# Reading the interface of a minibinder against a phage tail assembly protein

The starting design is a 65-residue minibinder that lays one strand of its sheet alongside a strand of its target, a phage tail assembly protein from Hyphomicrobiales. All structures and binding outcomes here are computed, with no affinity measurement behind them.

Target sequence: MPGTTIELSRTYGEGSEPFSSLTFREPRWQDFVDLGEIEEWQPVGGDDGTHRPMVIRHHDVVAAYAERLVMPPRTAADLQVLDLKDALSVHGVIRDFFATARASTTPQAASSGGTEKGSTKSAD

Starting design: SDDVKLILRLKSEKKDVDVGLYYDDGDYFISWFANKKEYELILSDVSEEEAIRYSKKVIDEIDNQ

Binder strand 4 and the loop before it, from Lys36 to Ile42, form backbone hydrogen bonds with the target stretch from Pro53 to Asp60. Binder Trp32 and Phe33, on strand 3, rest against target Met54 and His59, while the binder's helix meets target Val44 to Asp47.

Each trial makes one or more swaps in the binder and is compared with the reference, the best design so far.

## Strand 4, the helix and a loop

Trial 1. What does p.Lys37Val/p.Glu40Tyr/p.Tyr54Thr do to the starting design?

Prediction: Binding is greatly reduced. In the reference, binder Lys37 and Glu40 on strand 4 form salt bridges with target Asp60 and Arg57, and binder Tyr54 on the helix hydrogen-bonds to the target backbone from Val44 to Gly46. The swaps remove both charges and shorten the helix side chain. The variant cannot be placed reliably on the target, so no single swap can be blamed.

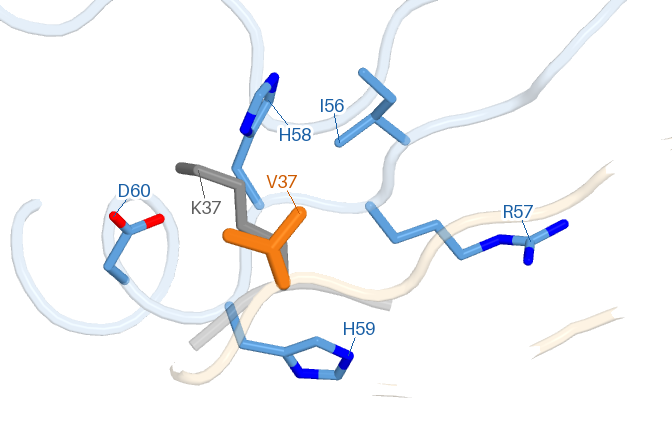
The p.Lys37Val swap, with the variant laid onto the earlier pose, shows the old side chain in gray, the new in orange and target Ile56 to Asp60 in blue. Each close-up shows one of several predicted models, with close polar atoms joined by dashes; the text counts only contacts that most of the models share.

Trial 2. How does strand 4 respond to p.Lys37Tyr/p.Glu38Phe/p.Leu43Asp?

Prediction: Binding is sharply reduced, and no dependable complex emerges. Aromatic rings cannot reproduce the salt bridges from binder Lys37 to target Asp60 and from binder Glu38 to target Arg57. Binder Leu43, which lies against target Arg52, also becomes short and charged. Any of these may contribute.

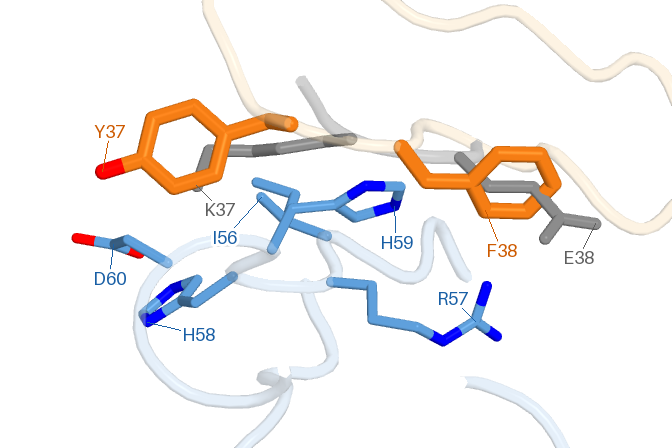
The swaps p.Lys37Tyr/p.Glu38Phe appear with target Ile56 to Asp60.

Trial 3. What follows from p.Lys57Gln on the helix?

Prediction: Binding is essentially unchanged, and the starting design remains the reference. Binder Lys57 forms a salt bridge with target Asp47, whereas glutamine finds no lasting partner. The backbone hydrogen bond from binder Ser44 to target Arg52 also goes. The salt bridge seems to add little, as is common where water competes for the charges.

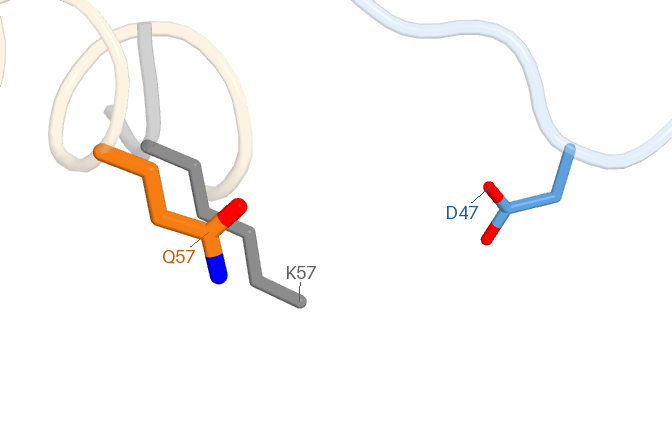
The p.Lys57Gln swap is drawn beside target Asp47.

Trial 4. What does the loop swap p.Lys15Tyr do?

Prediction: Binding is greatly improved, and this variant becomes the reference. Neither lysine nor tyrosine at binder position 15 keeps contact with the target, so direct contacts do not explain the gain. Elsewhere, binder Leu41 settles against target Val44, Arg52 and Met54. Binder Tyr54 lets go of target Gly45 and Arg52, and binder Ile62 leaves target Met54. The swap may act indirectly, through the way the binder seats itself.

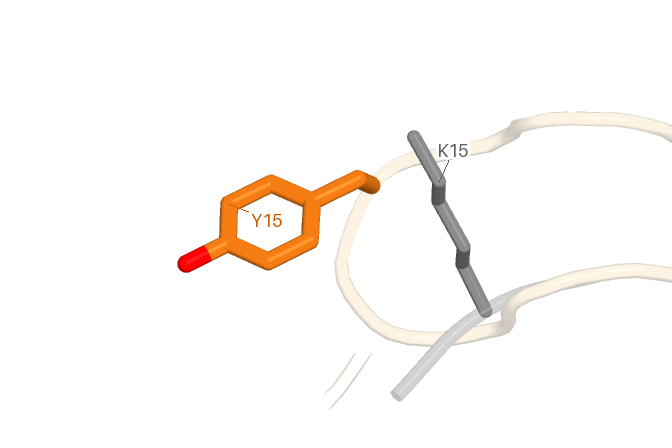
The p.Lys15Tyr swap is shown with the old binder laid onto the new pose and no target residue near enough to draw.

Trial 5. With binder Tyr15 in place, how does p.Lys57Gln fare?

Prediction: Binding stays about the same, so the swap is not kept. The salt bridge to target Asp47 gives way to a glancing touch, again suggesting that this charge pair is dispensable.

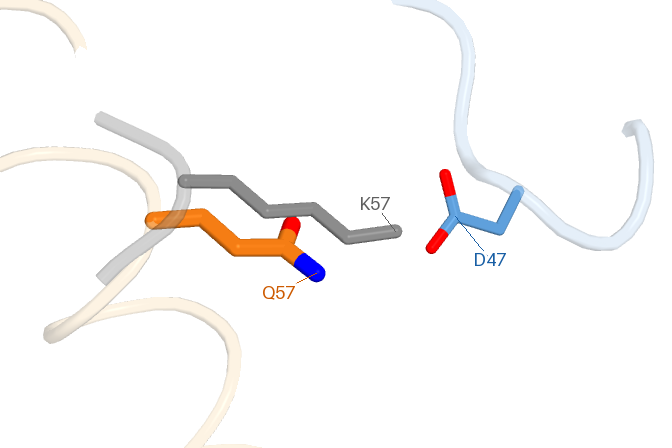
Target Asp47 is shown with the p.Lys57Gln swap.

## The middle of strand 4

Trial 6. What happens with p.Leu41His?

Prediction: Binding is strongly reduced. Binder Leu41 nestles among target Val44, Arg52 and Met54. Histidine still reaches the valine and methionine but loses the arginine. Binder Tyr39 also leaves target Met54, and binder Ser44 loses its hydrogen bond to target Arg52. A flat, polar ring probably suits this largely nonpolar patch less well than leucine does.

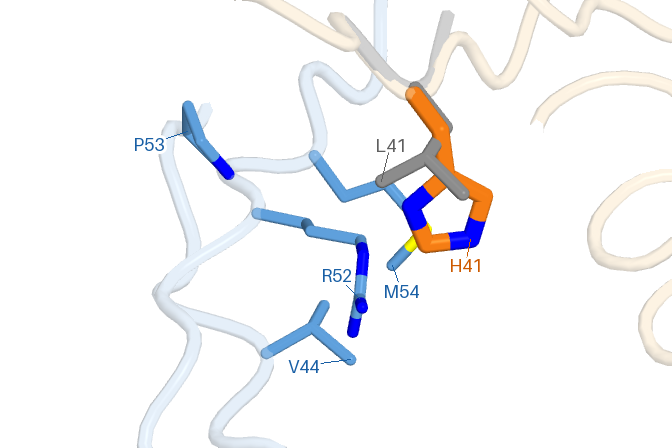
The p.Leu41His swap appears with target Val44, Arg52, Pro53 and Met54, the old binder laid onto the new pose.

Trial 7. What is the effect of p.Glu40Lys?

Prediction: Binding is greatly reduced, with no trustworthy bound arrangement. Binder Glu40 pairs its backbone with target Val55 and its carboxylate with target Arg57. Lysine could in principle keep the backbone bond, so the likely cause is a positive charge facing the arginine in place of a salt bridge. Unlike the pair on the helix, this one appears to matter, although reversing a charge is a harsher test than removing it.

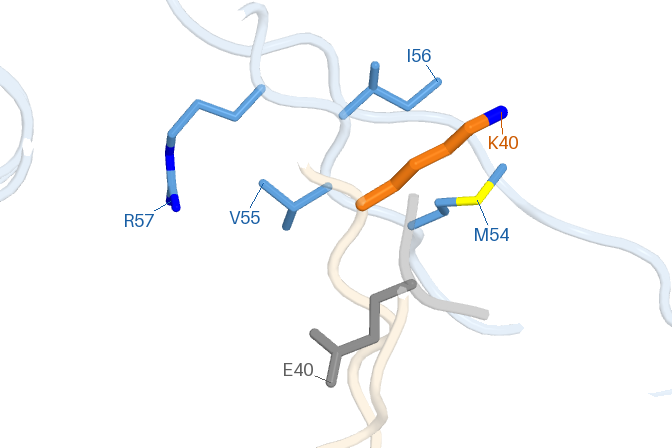
The p.Glu40Lys swap is drawn with target Met54 to Arg57.

Trial 8. How does p.Ile42Tyr compare with the reference?

Prediction: Binding is reduced. Binder Ile42 rests on target Pro53 and shares a backbone hydrogen bond with it, while tyrosine only grazes target Arg52. The binder shifts, and its Leu43 comes off that arginine. Binder Leu41, Tyr54 and Val58 gain contacts with target Pro53, Arg52 and Val44 respectively, apparently without compensating. The branched isoleucine may be better at holding this end of the strand in register.

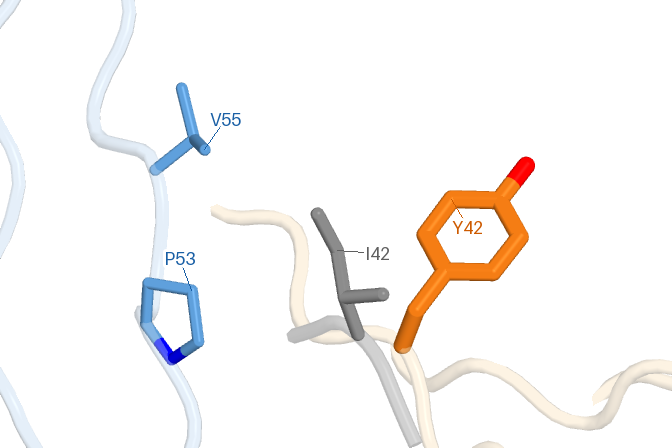
Target Pro53 and Val55 accompany the p.Ile42Tyr swap.

## The helix and the neighbouring sheet

Trial 9. What comes of p.Tyr23Phe/p.Tyr54Trp/p.Lys57Gln?

Prediction: Binding is improved, and all three swaps join Tyr15 in the new reference. Beforehand, binder Tyr54 touches target Gly46 and hydrogen-bonds to the backbone of target Asp47. Tryptophan spreads across target Val44, Gly45, Gly46 and Arg52, plausibly because glycines leave the backbone open to a broad ring. Binder Gln57 trades the salt bridge for hydrogen bonds to the backbone of target Gly45 and Asp47, and lies against target Gly46. Binder position 23, on strand 2, has no regular target contact either way.

Glutamine alone makes no clear difference in trials 3 and 5, so it may cooperate with the tryptophan, but no swap can take the credit by itself.

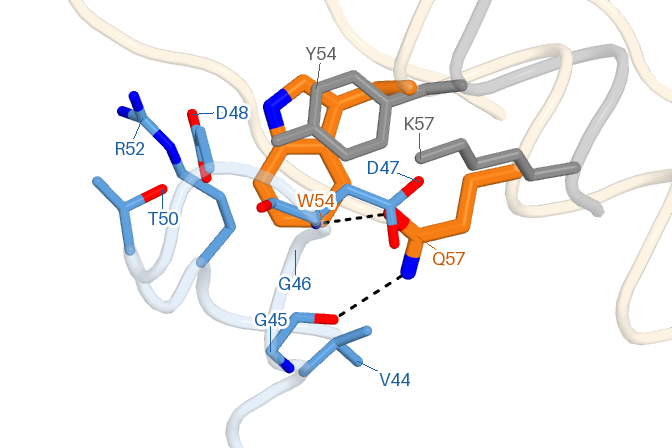
The swaps p.Tyr54Trp/p.Lys57Gln are shown with target Val44 to Asp48, Thr50 and Arg52.

Trial 10. What does p.Ser44Thr/p.Ile59Val/p.Asp63Leu bring?

Prediction: Binding is reduced. Threonine at binder loop position 44 keeps the backbone hydrogen bond to target Arg52, and binder helix positions 59 and 63 have no persistent target partner before or after. The contacts leave this loss unexplained.

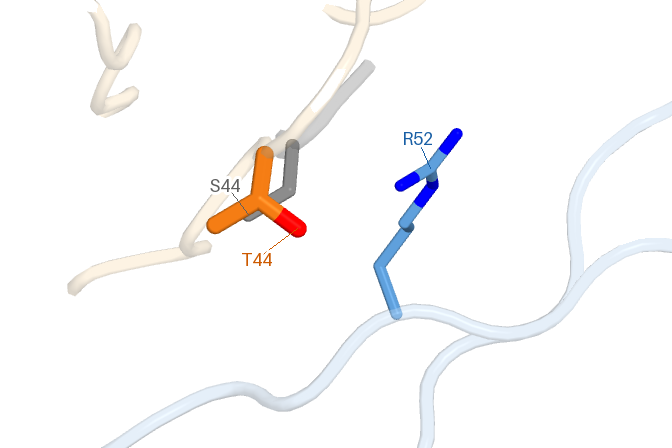
The p.Ser44Thr swap appears beside target Arg52.

Trial 11. How does the design fare with p.Glu38Trp/p.Leu41Thr/p.Trp54Arg?

Prediction: Binding is severely reduced, and the binder's placement becomes uncertain. Binder Glu38 gives up the carboxylate that engages target Arg57 and His59. Binder Leu41 becomes smaller and more polar beside target Val44 and Met54, and a positive charge replaces binder Trp54 near target Arg52. Each is a plausible cost, but they cannot be separated.

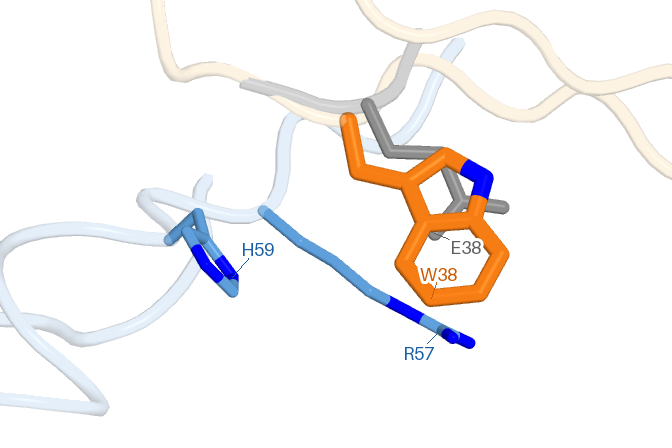
The p.Glu38Trp swap is drawn with target Arg57 and His59.

Trial 12. What about p.Leu41Met/p.Val46Trp/p.Trp54Leu?

Prediction: Binding is greatly reduced. Binder Met41 keeps target Val44 and Met54 but loses Arg52, while binder Leu54 holds none of the tryptophan's contacts. In the binder loop, Trp46 leans on target Arg52, which valine only brushes. The binder moves, breaking the backbone bond between its Ile42 and target Pro53, and its Leu43 and Ser44 both lose target Arg52. The added contact appears not to repay the wider disruption.

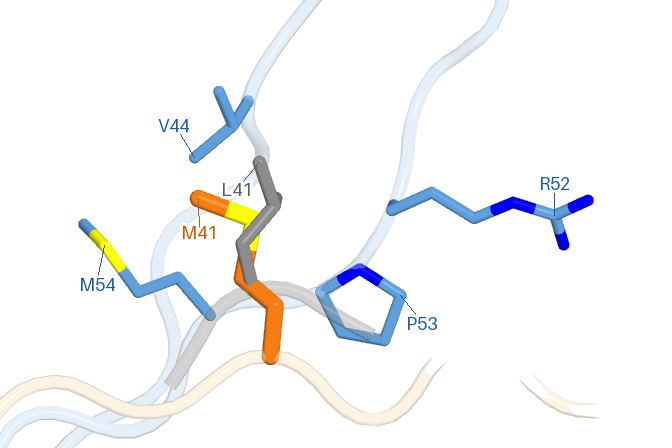
Target Val44, Arg52, Pro53 and Met54 are shown with p.Leu41Met.

Trial 13. What does p.Asp60Arg on the binder's helix do?

Prediction: Binding is effectively unchanged, and the reference stays. Binder Asp60 has no regular target partner. Arginine forms a salt bridge with target Asp47, and binder Gln57 now rests against that aspartate too. As in trials 3 and 5, pairing a charge with this target loop seems to count for little.

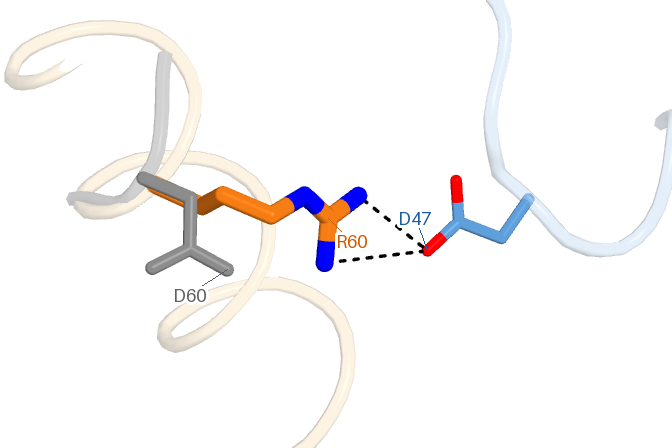
The binder swap p.Asp60Arg appears with target Asp47.

## Around target Arg57 and Arg52

Trial 14. What results from p.Glu38Gln/p.Tyr39Trp/p.Ile42Tyr?

Prediction: Binding is sharply reduced. In the reference, binder Glu38 holds target Arg57 and His59, binder Tyr39 covers target Met54 and Ile56, and binder Ile42 pairs with target Pro53. None of the replacements keeps a stable contact. The binder repositions, and its Gln57 lifts off target Gly46. A lost charge and two bulkier side chains probably upset the strand pairing, and p.Ile42Tyr is already unfavourable alone in trial 8.

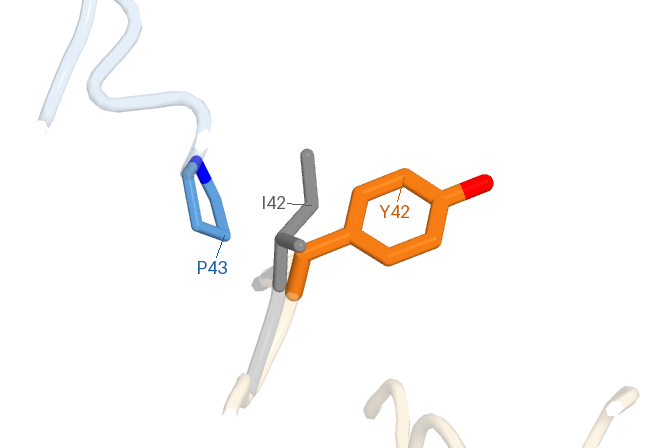
The p.Ile42Tyr swap is shown with target Pro43, the old binder laid onto the new pose.

Trial 15. How does p.Glu38Asp compare?

Prediction: Binding is reduced. Aspartate keeps the backbone bond to target Arg57 and still touches target His59. However, it loses glutamate's salt bridge and packing with the arginine, along with the hydrogen bond to the histidine. The charge is the same and the side chain one carbon shorter, so reach appears to matter.

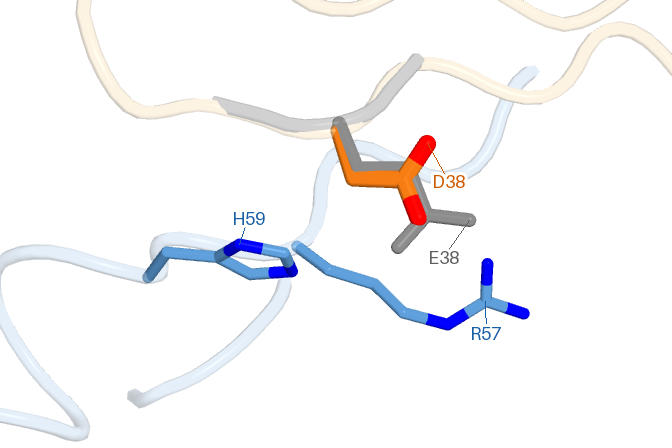
Target Arg57 and His59 are drawn beside p.Glu38Asp.

Trial 16. What does p.Ser44Thr do on its own?

Prediction: Binding is about the same, and the swap is not carried forward. The backbone hydrogen bond to target Arg52 persists, and binder Lys37 gains some packing against target Asp60. This suggests that the loss in trial 10 comes from the helix swaps or from the combination.

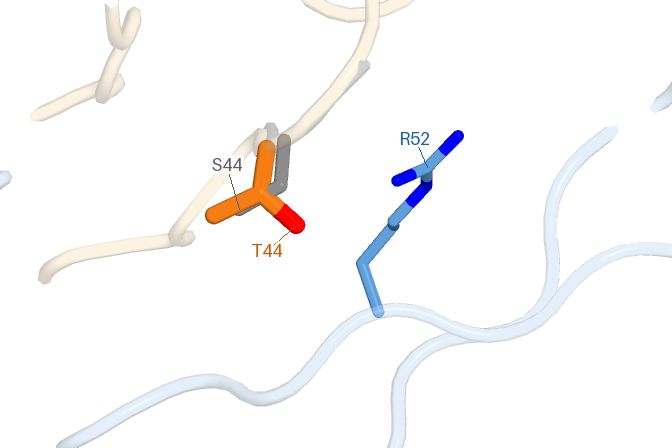
The p.Ser44Thr swap is shown with target Arg52.

Trial 17. And p.Ser44Asn?

Prediction: Binding is practically unchanged, so serine stays. Asparagine makes the same backbone hydrogen bond to target Arg52. A bond made through the main chain probably explains why all three small polar residues serve.

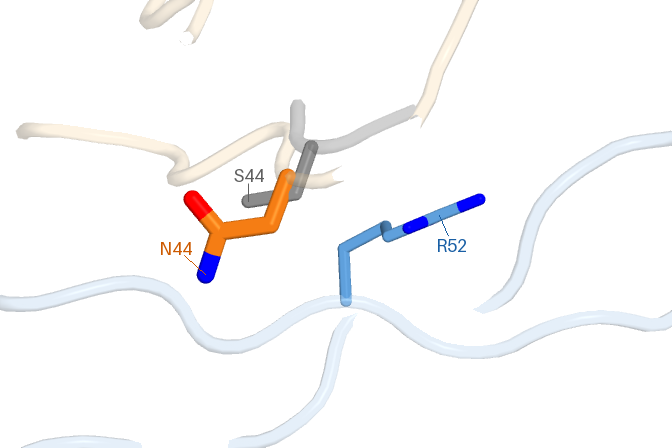
Target Arg52 appears next to p.Ser44Asn.

Trial 18. What follows from p.Tyr39Phe/p.Glu40Lys/p.Leu41Met?

Prediction: Binding is greatly reduced, and no reliable complex is found. Binder Tyr39, over target Met54 and Ile56, loses its hydroxyl, while binder Leu41, at the nonpolar patch, becomes more flexible. The reversal of binder Glu40 opposite target Arg57 could account for the outcome, as trial 7 shows, so little can be inferred about the other two swaps.

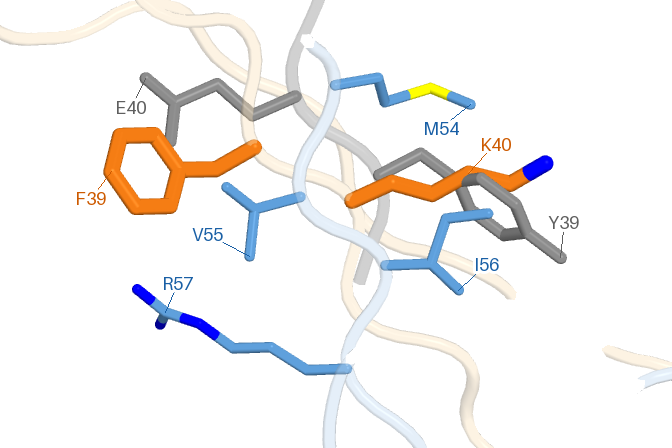
The swaps p.Tyr39Phe/p.Glu40Lys are drawn with target Met54 to Arg57.

## The whole interface

The best design is the one from trial 9. It carries p.Lys15Tyr/p.Tyr23Phe/p.Tyr54Trp/p.Lys57Gln, its interface is modelled with confidence, and its predicted binding is greatly improved over the start.

Final design: SDDVKLILRLKSEKYDVDVGLYFDDGDYFISWFANKKEYELILSDVSEEEAIRWSKQVIDEIDNQ

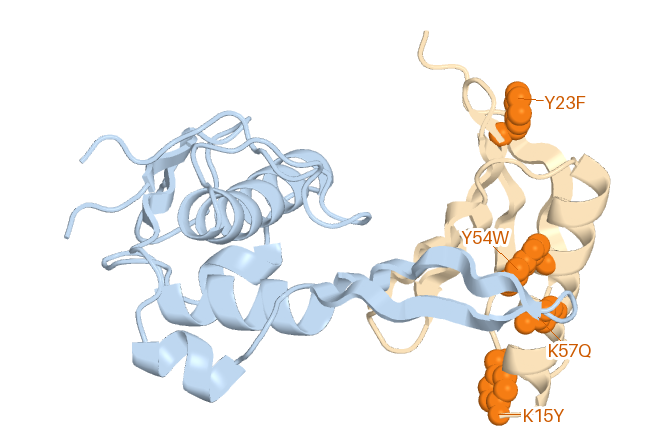
The whole final complex shows the target in pale blue and the binder in pale orange, with side chains that differ from the start as orange spheres.

The predictions favor a binder strand paired with target Pro53 to Asp60, with glutamates at binder positions 38 and 40 facing target Arg57. Position 38 seems to need glutamate's full length, and position 40 fares badly with a positive charge. They also favor leucine at binder position 41, against target Val44, Arg52 and Met54, and isoleucine over tyrosine at position 42. Binder Lys37 and Tyr39 sit in the interface too, but neither is tested alone.

On the binder's helix, the favored combination is a broad aromatic ring at position 54 and a hydrogen-bonding amide at 57, both meeting the backbone around target Gly45 and Gly46. Binder Tyr15 brings a large predicted gain without steady target contact, and binder position 44 accepts several small polar residues.

Salt bridges to target Asp47 offer little predicted benefit. What the predictions disfavor most consistently is disturbing the paired strand by shortening or reversing its acids, putting a polar residue at binder position 41, or placing a bulky ring at position 42.